Designing a nanobody against 6,7-dimethyl-8-ribityllumazine synthase

The target was 6,7-dimethyl-8-ribityllumazine synthase from Pseudomonadota.

Target sequence: MYNIAIVTSQFNEPVTHKLTAGAKDFFNQVSEKINVSDYFKVPGAVELPLFCSRLAKTKKYDAILMLGAVIYGETDHYDYVCQQVSYGCQQVALKYDIPVIFGILTCQTAELAFARVGGEKGNKGFSCAKALIETLDELALIE

Starting nanobody sequence: QVQLQESGGGLVQPGGSLRLSCAASGTLSRNAATGWYRQAPGKERELVASILGSDIIFYAESVEGRFTISRDNVKNTLYLQMNSLKPEDTAMYYCRDKGAGSWGQGTQVTVSS

Folding the sequences together gives this model.
């Protein structure tokens, strides 16, 4: 049974609350595999790597799910934000040797982001939660 | 650089309605959420409703079904229609454009018998 932390950016709440809902839906479907699921919120996507690093450092969690939405043109720093969060996600995972799943939408338009949260293209939060559990199951086979 | 100015607050009896307006000096962001926050005395500022793009909307549970957010991109104005007002809705209401990083100065809403 796994301990999971879920950290959601509040920057684009109309999208990100649906990401969290999708993740919850998947974790409910596999509740027999979950011991703890703790939900946290941060102001924006750029806060995700540090917050998740602090959570990983506690050694309480087997994996972390980062959820967020970064849309082109929302700030002058779109490329910088996307690079920082994607690199930061990888750095936390490798430093603490646990899955840190990148569930952050990086989209050209708000409509493209919305399509990924329960619309025609499914829910990115759901699929990332699924990938998190599948990654943990595969890692358990090592040894 | 975008300046935001709220208006439409006031004193209203429970069950009443108010419509808040937030006039922007320029184009409201379309690729970052714009919305309404409120702060009651002694409490932290909280999100009430936000809109992303033209119609991707979030409401706080405490106001869902009673409040309606909308925006007019020709007038660069964000609206909050508040119906069935309760004493608990008493607060200073602020509009925010997260793309521009702008806050308005706030408009007071007071709901009392």
């Amino acid at each position: 049974m796994y301990n999971i932390a879920i950290v959601t950016s509040q920057f684009n709440e109309p999208v990100t609350h649906k990401l969290t809902a999708g993740a919850k839906d998947f974790f409910n479907q596999v509740s027999e595999k979950i011991n703890v699921s703790d939900y946290f919120k941060v102001p924006g996507a750029v806060e995700l790597p540090l917050f998740c690093s602090r959570l990983a450092k506690t050694k309480k969690y087997d994996a972390i799910l980062m959820l967020g939405a970064v849309i082109y043109g929302e700030t002058d720093h779109y490329d910088y934000v996307c690079q920082q969060v994607s690199y930061g996600c990888q750095q936390v995972a490798l430093k603490y040797d646990i899955p840190v799943i990148f569930g952050i939408l990086t989209c050209q338009t708000a409509e493209l982001a919305f399509a990924r949260v329960g619309g025609e293209k499914g829910n990115k939060g759901f699929s990332c939660a699924k990938a998190l559990i599948e990654t943990l199951d595969e890692l358990a086979l090592i040894e | 650089q975008v300046q935001l100015q709220e208006s439409g607050g006031g004193l209203v009896q429970p069950g009443g309605s108010l419509r808040l307006s937030c006039a922007a000096s320029g184009t409201l962001s379309r690729n970052a959420a714009t919305g309404w926050y409120r702060q009651a005395p002694g409490k932290e500022r909280e999100l009430v409703a936000s809109i992303l793009g033209s119609d991707i909307i979030f409401y706080a549970e405490s106001v869902e079904g009673r409040f309606t957010i909308s925006r007019d991109n020709v007038k660069n104005t964000l609206y909050l229609q508040m119906n069935s007002l309760k004493p608990e809705d008493t607060a200073m209401y602020y509009c925010r454009d997260k793309g521009a990083g702008s806050w308005g100065q706030g408009t007071q809403v007071t709901v009392s018998s």

All structures here were modeled, so every effect on binding is a prediction rather than a measurement.

The first design changed the binder's asparagine 31 to tyrosine and phenylalanine 58 to isoleucine (numbered sequentially along each chain). Asn31, in CDR1, grazed the target's Asn12 and the stretch from Ile71 to Glu74, while Phe58, in CDR2, rested against the target's Glu13, Pro14 and His17. For binding to the target, the pair was predicted to be very harmful, and the starting sequence remained the incumbent, the best design so far. No reliable pose emerged. Crowding at 31 or the missing ring at 58 could have been responsible.

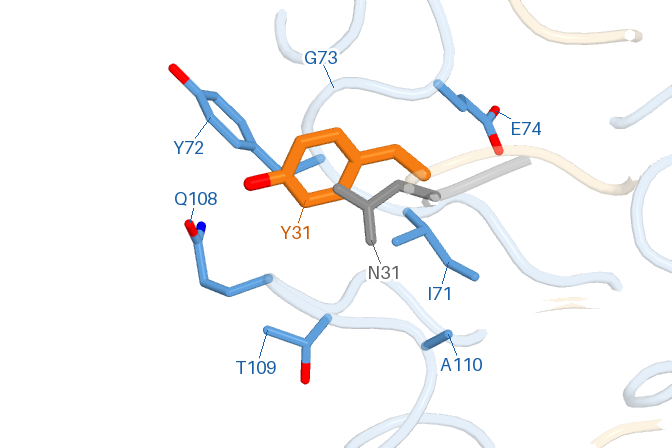
Asparagine 31 to tyrosine, laid onto the earlier pose near target residues Ile71 to Glu74 and Gln108 to Ala110, with the old side chain gray, the new one orange and the target's residues blue. Dashes in these pictures mark polar contacts in a single prediction; a bond that most other predictions lack is treated as absent in the text.

The next design changed only phenylalanine 58 to tyrosine, at the contact with the target helix bearing Glu13, Pro14 and His17. Predicted affinity was essentially unchanged, and the incumbent stayed. Tyr58 met the same residues, which suggested that the ring did the work and the added hydroxyl contributed little.

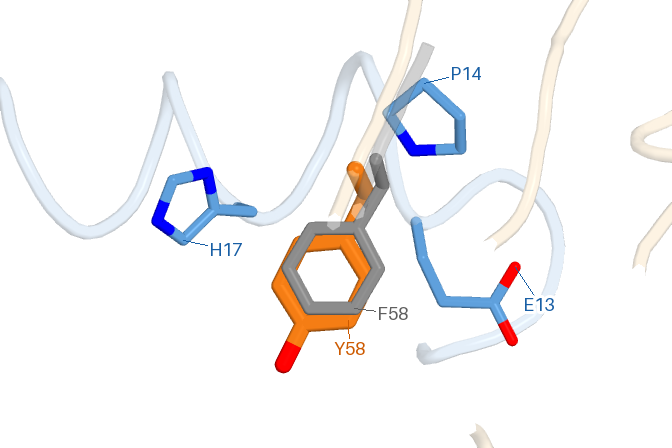
Phenylalanine 58 to tyrosine, with the target's Glu13, Pro14 and His17.

Next door in CDR2, isoleucine 57 was changed to threonine. Ile57 only brushed the target's Pro14. Introducing threonine raised the predicted affinity, and this design became the incumbent. Thr57 was just as marginal a contact, although the binder's Asn31 now settled against the target's Glu74. Threonine keeps isoleucine's branched shape while being smaller and more polar, which may suit a position at the rim, but the contacts offered no direct explanation.

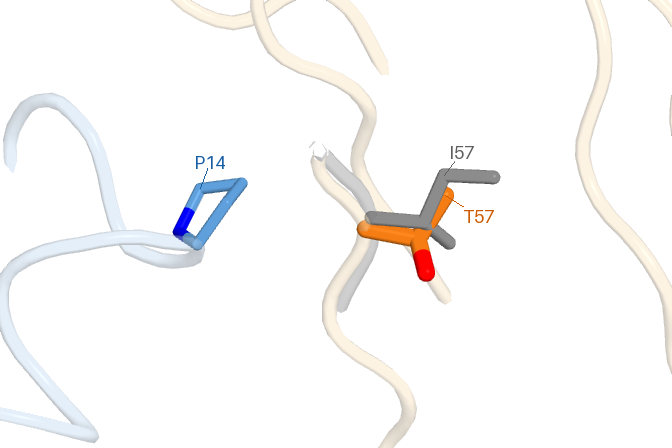
Isoleucine 57 to threonine, with the target's Pro14.

With Thr57 in place, phenylalanine 58 was changed to glutamine, replacing the ring that lay on the target's Glu13, Pro14 and His17. The computed effect on binding was harmful, so Phe58 stayed. The complex could not be modeled with confidence. A flexible, polar amide is probably a poor substitute for a flat face against proline and histidine rings.

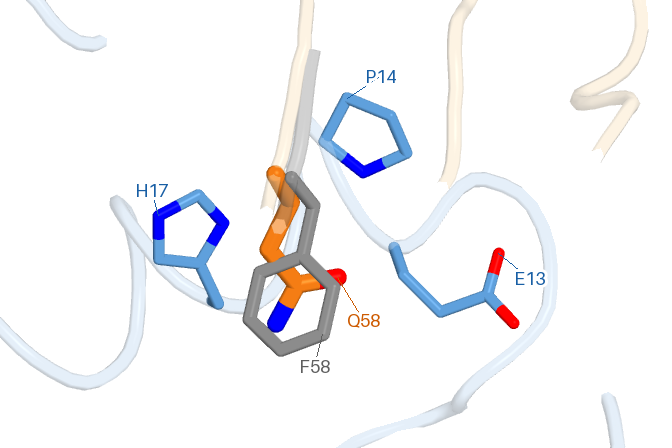
Phenylalanine 58 to glutamine, with the target's Glu13, Pro14 and His17.

Another design combined alanine 32 to aspartate with leucine 52 to valine. Ala32, in CDR1, touched the target's Phe11 and Glu74, and Leu52, in CDR2, sat among its Asn12, Pro14, Ile71 and Ala110. Predicted affinity was greatly reduced, and neither change was kept. There was no dependable pose to inspect. Aspartate may have put a negative charge too near Glu74, and valine may have been too short for the mostly nonpolar pocket, but the two effects could not be separated.

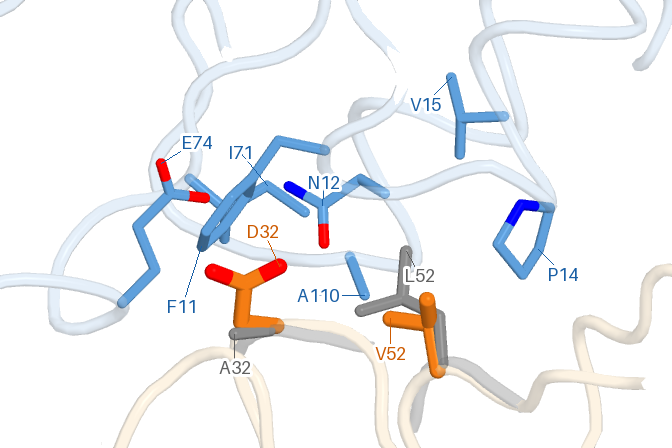
Leucine 52 to valine and alanine 32 to aspartate, laid onto the earlier pose with the target's Phe11, Asn12, Pro14, Val15, Ile71, Glu74 and Ala110.

Threonine 34 to valine was then paired with lysine 98 to glutamine. Thr34, in CDR1, had no consistent contact with the target. Lys98, in CDR3, hydrogen bonded to the backbone of the target's Gln10, leaned on Phe11 and formed a salt bridge with Glu13. Introducing the pair raised the predicted affinity substantially, giving a new incumbent with Val34, Thr57 and Gln98.

Gln98 kept the Gln10 and Phe11 interactions, added a hydrogen bond to the Asn12 backbone and engaged Glu13 through a hydrogen bond in place of the salt bridge. Elsewhere, the binder's Ala32 lost touch with the target's Glu74. An amide can both donate and accept hydrogen bonds, whereas lysine's amine only donates, so glutamine plausibly matched this exposed backbone better. Val34 still made no steady contact, but it could have helped from within the nanobody, and neither change was tested alone.

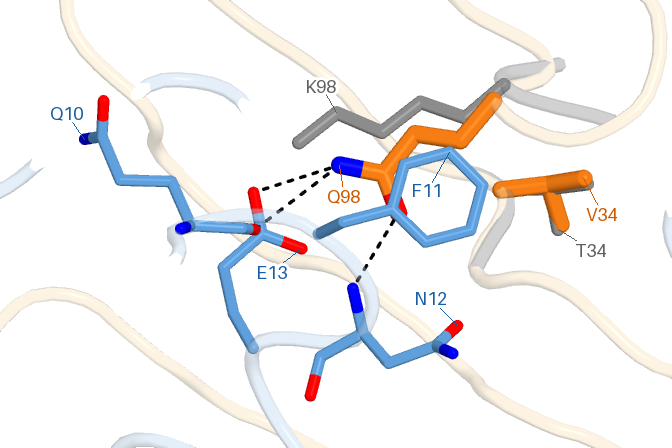
Lysine 98 to glutamine and threonine 34 to valine, with the target's Gln10, Phe11, Asn12 and Glu13.

On that background, isoleucine 51 was changed to phenylalanine. This CDR2 residue had only a glancing contact with the target's Pro14. The change was predicted to be very harmful to binding and was dropped. No convincing pose was found. This position usually points into a nanobody's core, so the larger ring may have displaced the neighboring Ser50 and Leu52, both of which met the target.

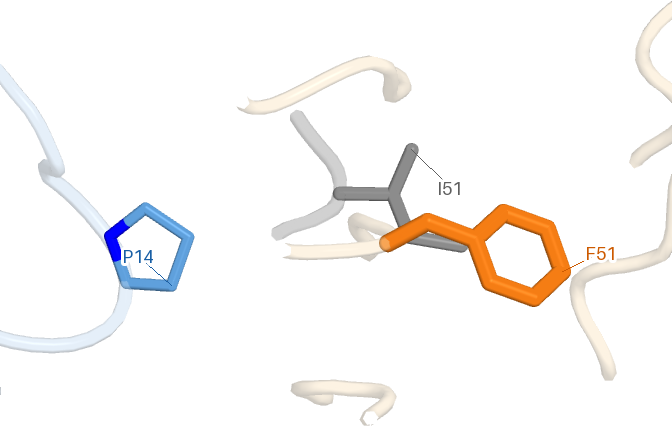
Isoleucine 51 to phenylalanine, with the target's Pro14.

Phenylalanine 58 to tyrosine came up again, now with glycine 99 to isoleucine. Phe58 still covered the target's Glu13, Pro14 and His17, while Gly99, in CDR3, skimmed its Phe11, Glu74 and Thr75. Modeled affinity was reduced, and the incumbent held. Tyr58 preserved the ring's contacts and Ile99 pressed on Glu74, but the binder's Gln98 lost its hydrogen bond to the Gln10 backbone. Since tyrosine had been neutral on an earlier background, Ile99 was the likelier cause, perhaps because replacing a flexible glycine shifted its neighbor.

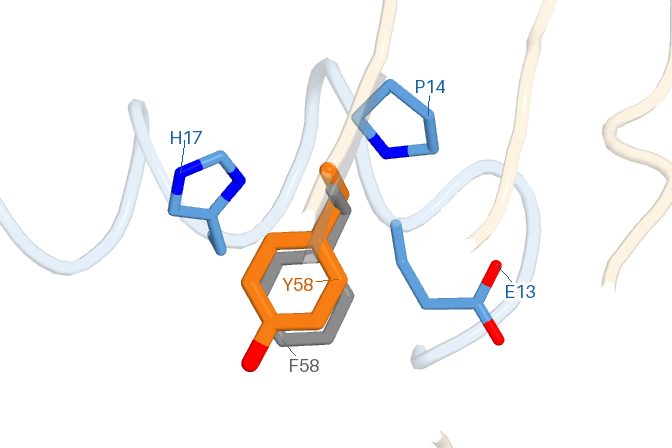
Phenylalanine 58 to tyrosine, with the target's Glu13, Pro14 and His17.

The following design changed alanine 32 to leucine. In the incumbent, the alanine's methyl group sat against the target's Phe11. Introducing leucine sharply lowered the predicted affinity, so alanine was retained. Leu32 reached Glu74 as well as Phe11, yet the binder's Ser50 came away from Pro14 and Gln98 lost its bond to the Gln10 backbone. The added bulk seemed to gain a local contact by unseating other parts of the interface.

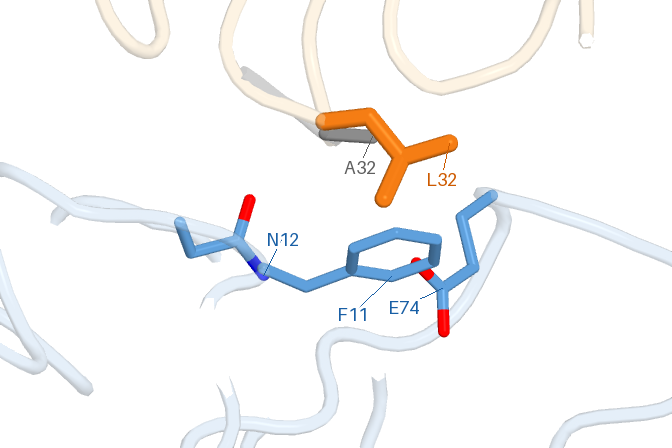
Alanine 32 to leucine, with the target's Phe11, Asn12 and Glu74.

Phenylalanine 58 to isoleucine was then tried by itself, at the same Glu13, Pro14 and His17 patch of the target. For binding, it was predicted to be harmful, and it was not adopted. Ile58 touched all the residues that phenylalanine had. Taken with the tyrosine and glutamine designs, this implied that the patch preferred a broad aromatic face and that hydrophobicity alone was not enough.

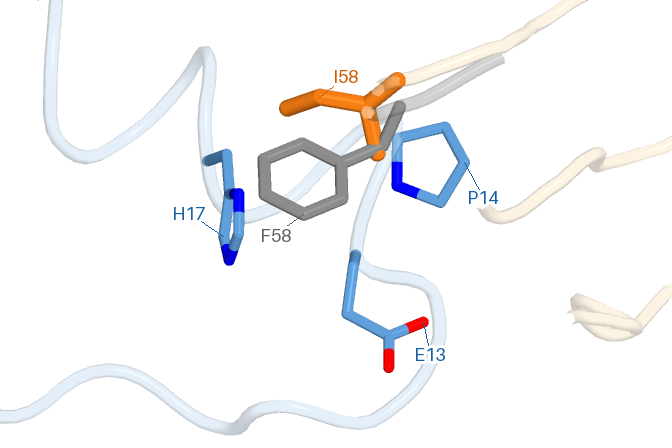
Phenylalanine 58 to isoleucine, with the target's Glu13, Pro14 and His17.

Back in CDR1, alanine 32 was changed to tyrosine, opposite the target's Phe11. Predicted affinity fell, leaving the incumbent in place. Tyr32 still contacted Phe11, but the bond from the binder's Gln98 to the Gln10 backbone disappeared again. Tyrosine cost less than leucine despite being larger, so the penalty did not simply follow size. Both probably disturbed a close fit that alanine allowed.

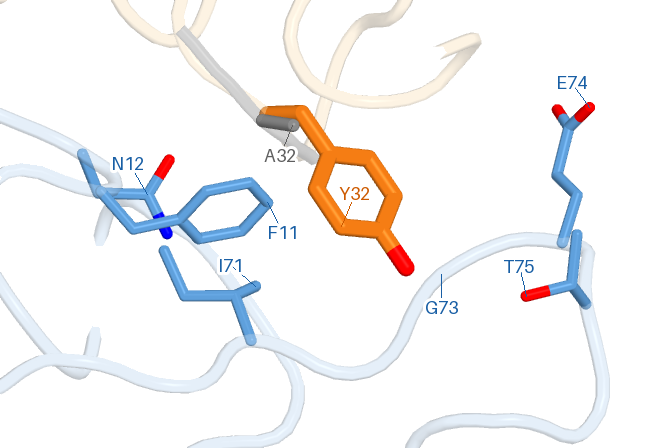
Alanine 32 to tyrosine, with the target's Phe11, Asn12, Ile71, Gly73, Glu74 and Thr75.

The adjacent asparagine 31 was changed to isoleucine. Asn31 by now lay against the target's Ile71 and Glu74. Introducing isoleucine lowered the computed affinity greatly, and the change was discarded. Ile31 kept Ile71 but traded Glu74 for Gly73, and the binder's Gln98 once more let go of the Gln10 backbone. A small polar residue may suit the edge of this acidic loop better than a branched hydrocarbon.

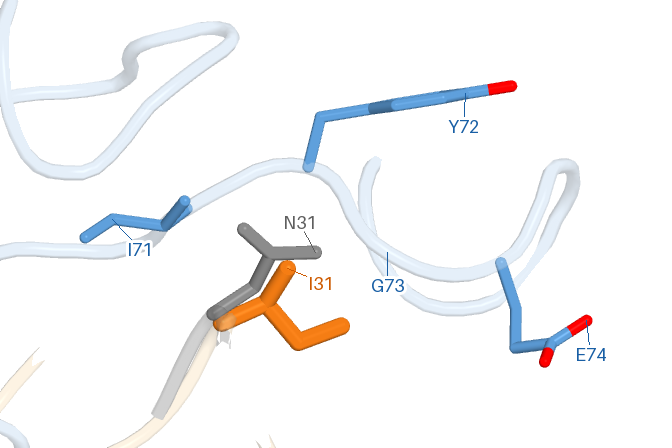
Asparagine 31 to isoleucine, with the target's Ile71, Tyr72, Gly73 and Glu74.

Threonine 57 to serine was combined with phenylalanine 58 to glutamate. Thr57 lightly touched the target's Pro14 and His17, and Phe58 lay across those residues and Glu13. The pair was predicted to be very harmful to binding, so the incumbent stood. Ser57 only brushed Pro14, while Glu58 kept the old contacts and added a hydrogen bond to His17. That bond presumably could not repay losing the ring and placing a negative charge beside Glu13, though serine may have shared the blame.

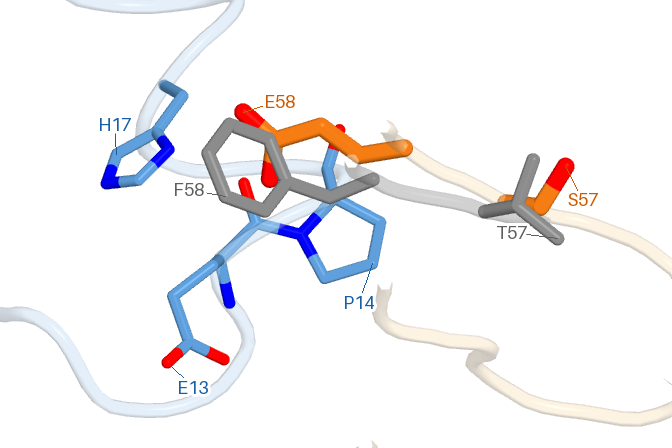
Phenylalanine 58 to glutamate and threonine 57 to serine, with the target's Glu13, Pro14 and His17.

A further design changed serine 50 to threonine and phenylalanine 58 to alanine. Both original CDR2 residues touched the target's Pro14, with Phe58 also spanning Glu13 and His17. Expected affinity was much reduced, and neither change was carried forward. Thr50 and Ala58 still met Pro14, but alanine fell short of Glu13 and His17. That lost coverage fitted the other results at 58, although threonine's part remained unknown.

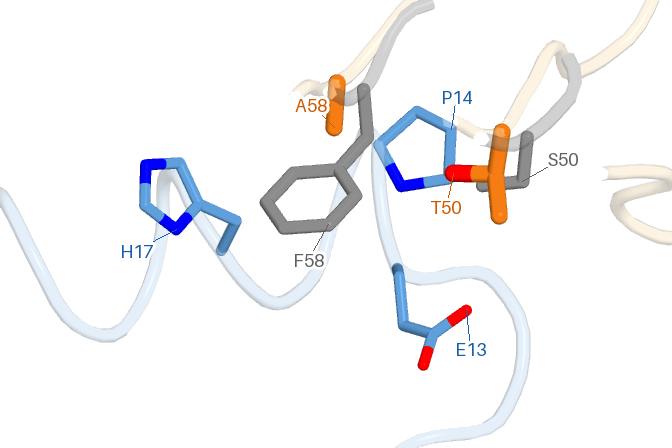
Phenylalanine 58 to alanine and serine 50 to threonine, with the target's Glu13, Pro14 and His17.

Leucine 52 was changed to proline, in the pocket formed by the target's Asn12, Pro14, Ile71 and Ala110. Introducing proline lowered the predicted affinity severely, and leucine stayed. The model gave no trustworthy pose. Proline, like the valine tried earlier, lacks leucine's reach, and it may also have distorted the CDR2 backbone.

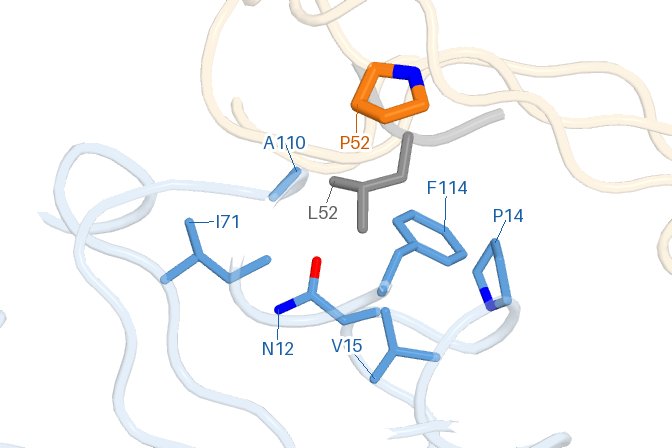
Leucine 52 to proline, with the target's Asn12, Pro14, Val15, Ile71, Ala110 and Phe114.

The best design overall therefore carried threonine 34 to valine, isoleucine 57 to threonine and lysine 98 to glutamine. It was predicted to bind far better than the starting nanobody, with moderate confidence in the modeled interface.

Final sequence: QVQLQESGGGLVQPGGSLRLSCAASGTLSRNAAVGWYRQAPGKERELVASILGSDITFYAESVEGRFTISRDNVKNTLYLQMNSLKPEDTAMYYCRDQGAGSWGQGTQVTVSS

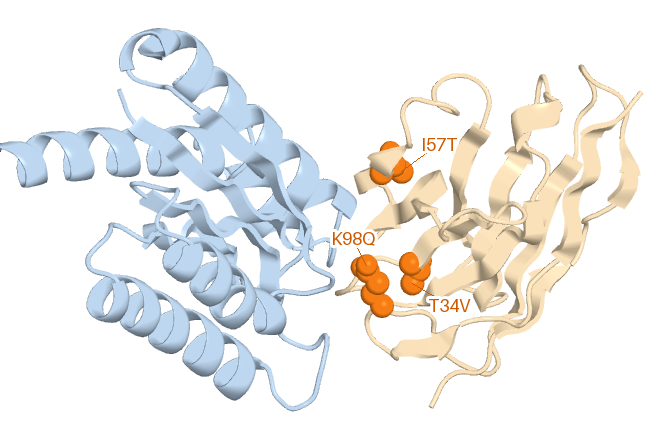
The whole final complex, with the target pale blue, the binder pale orange and the side chains that differ from the start as orange spheres.

The predictions favored a binder that surrounded the target's Pro14 with nonpolar surface: an aromatic ring at 58 extending to Glu13 and His17, and leucine at 52 reaching Ile71 and Ala110. On the Gln10 to Glu13 stretch, they favored hydrogen bonding from glutamine at 98, as tested together with Val34. The binder's Ser50 on Pro14, Ile56 on Pro14, Ala110 and Phe114, the Ala33 backbone on Asn12, and framework Tyr37 and Leu47 on Glu13 completed the interface, though none was varied alone. Small residues were preferred nearby, namely asparagine at 31, alanine at 32, threonine at 57 and probably glycine at 99.

The predictions argued against nonaromatic residues at 58, proline at 52, phenylalanine at 51 and bulkier side chains at 31, 32 and probably 99. New contacts did not rescue those designs, and a recurring warning sign was the loss of the hydrogen bond between the binder's Gln98 and the target's Gln10 backbone.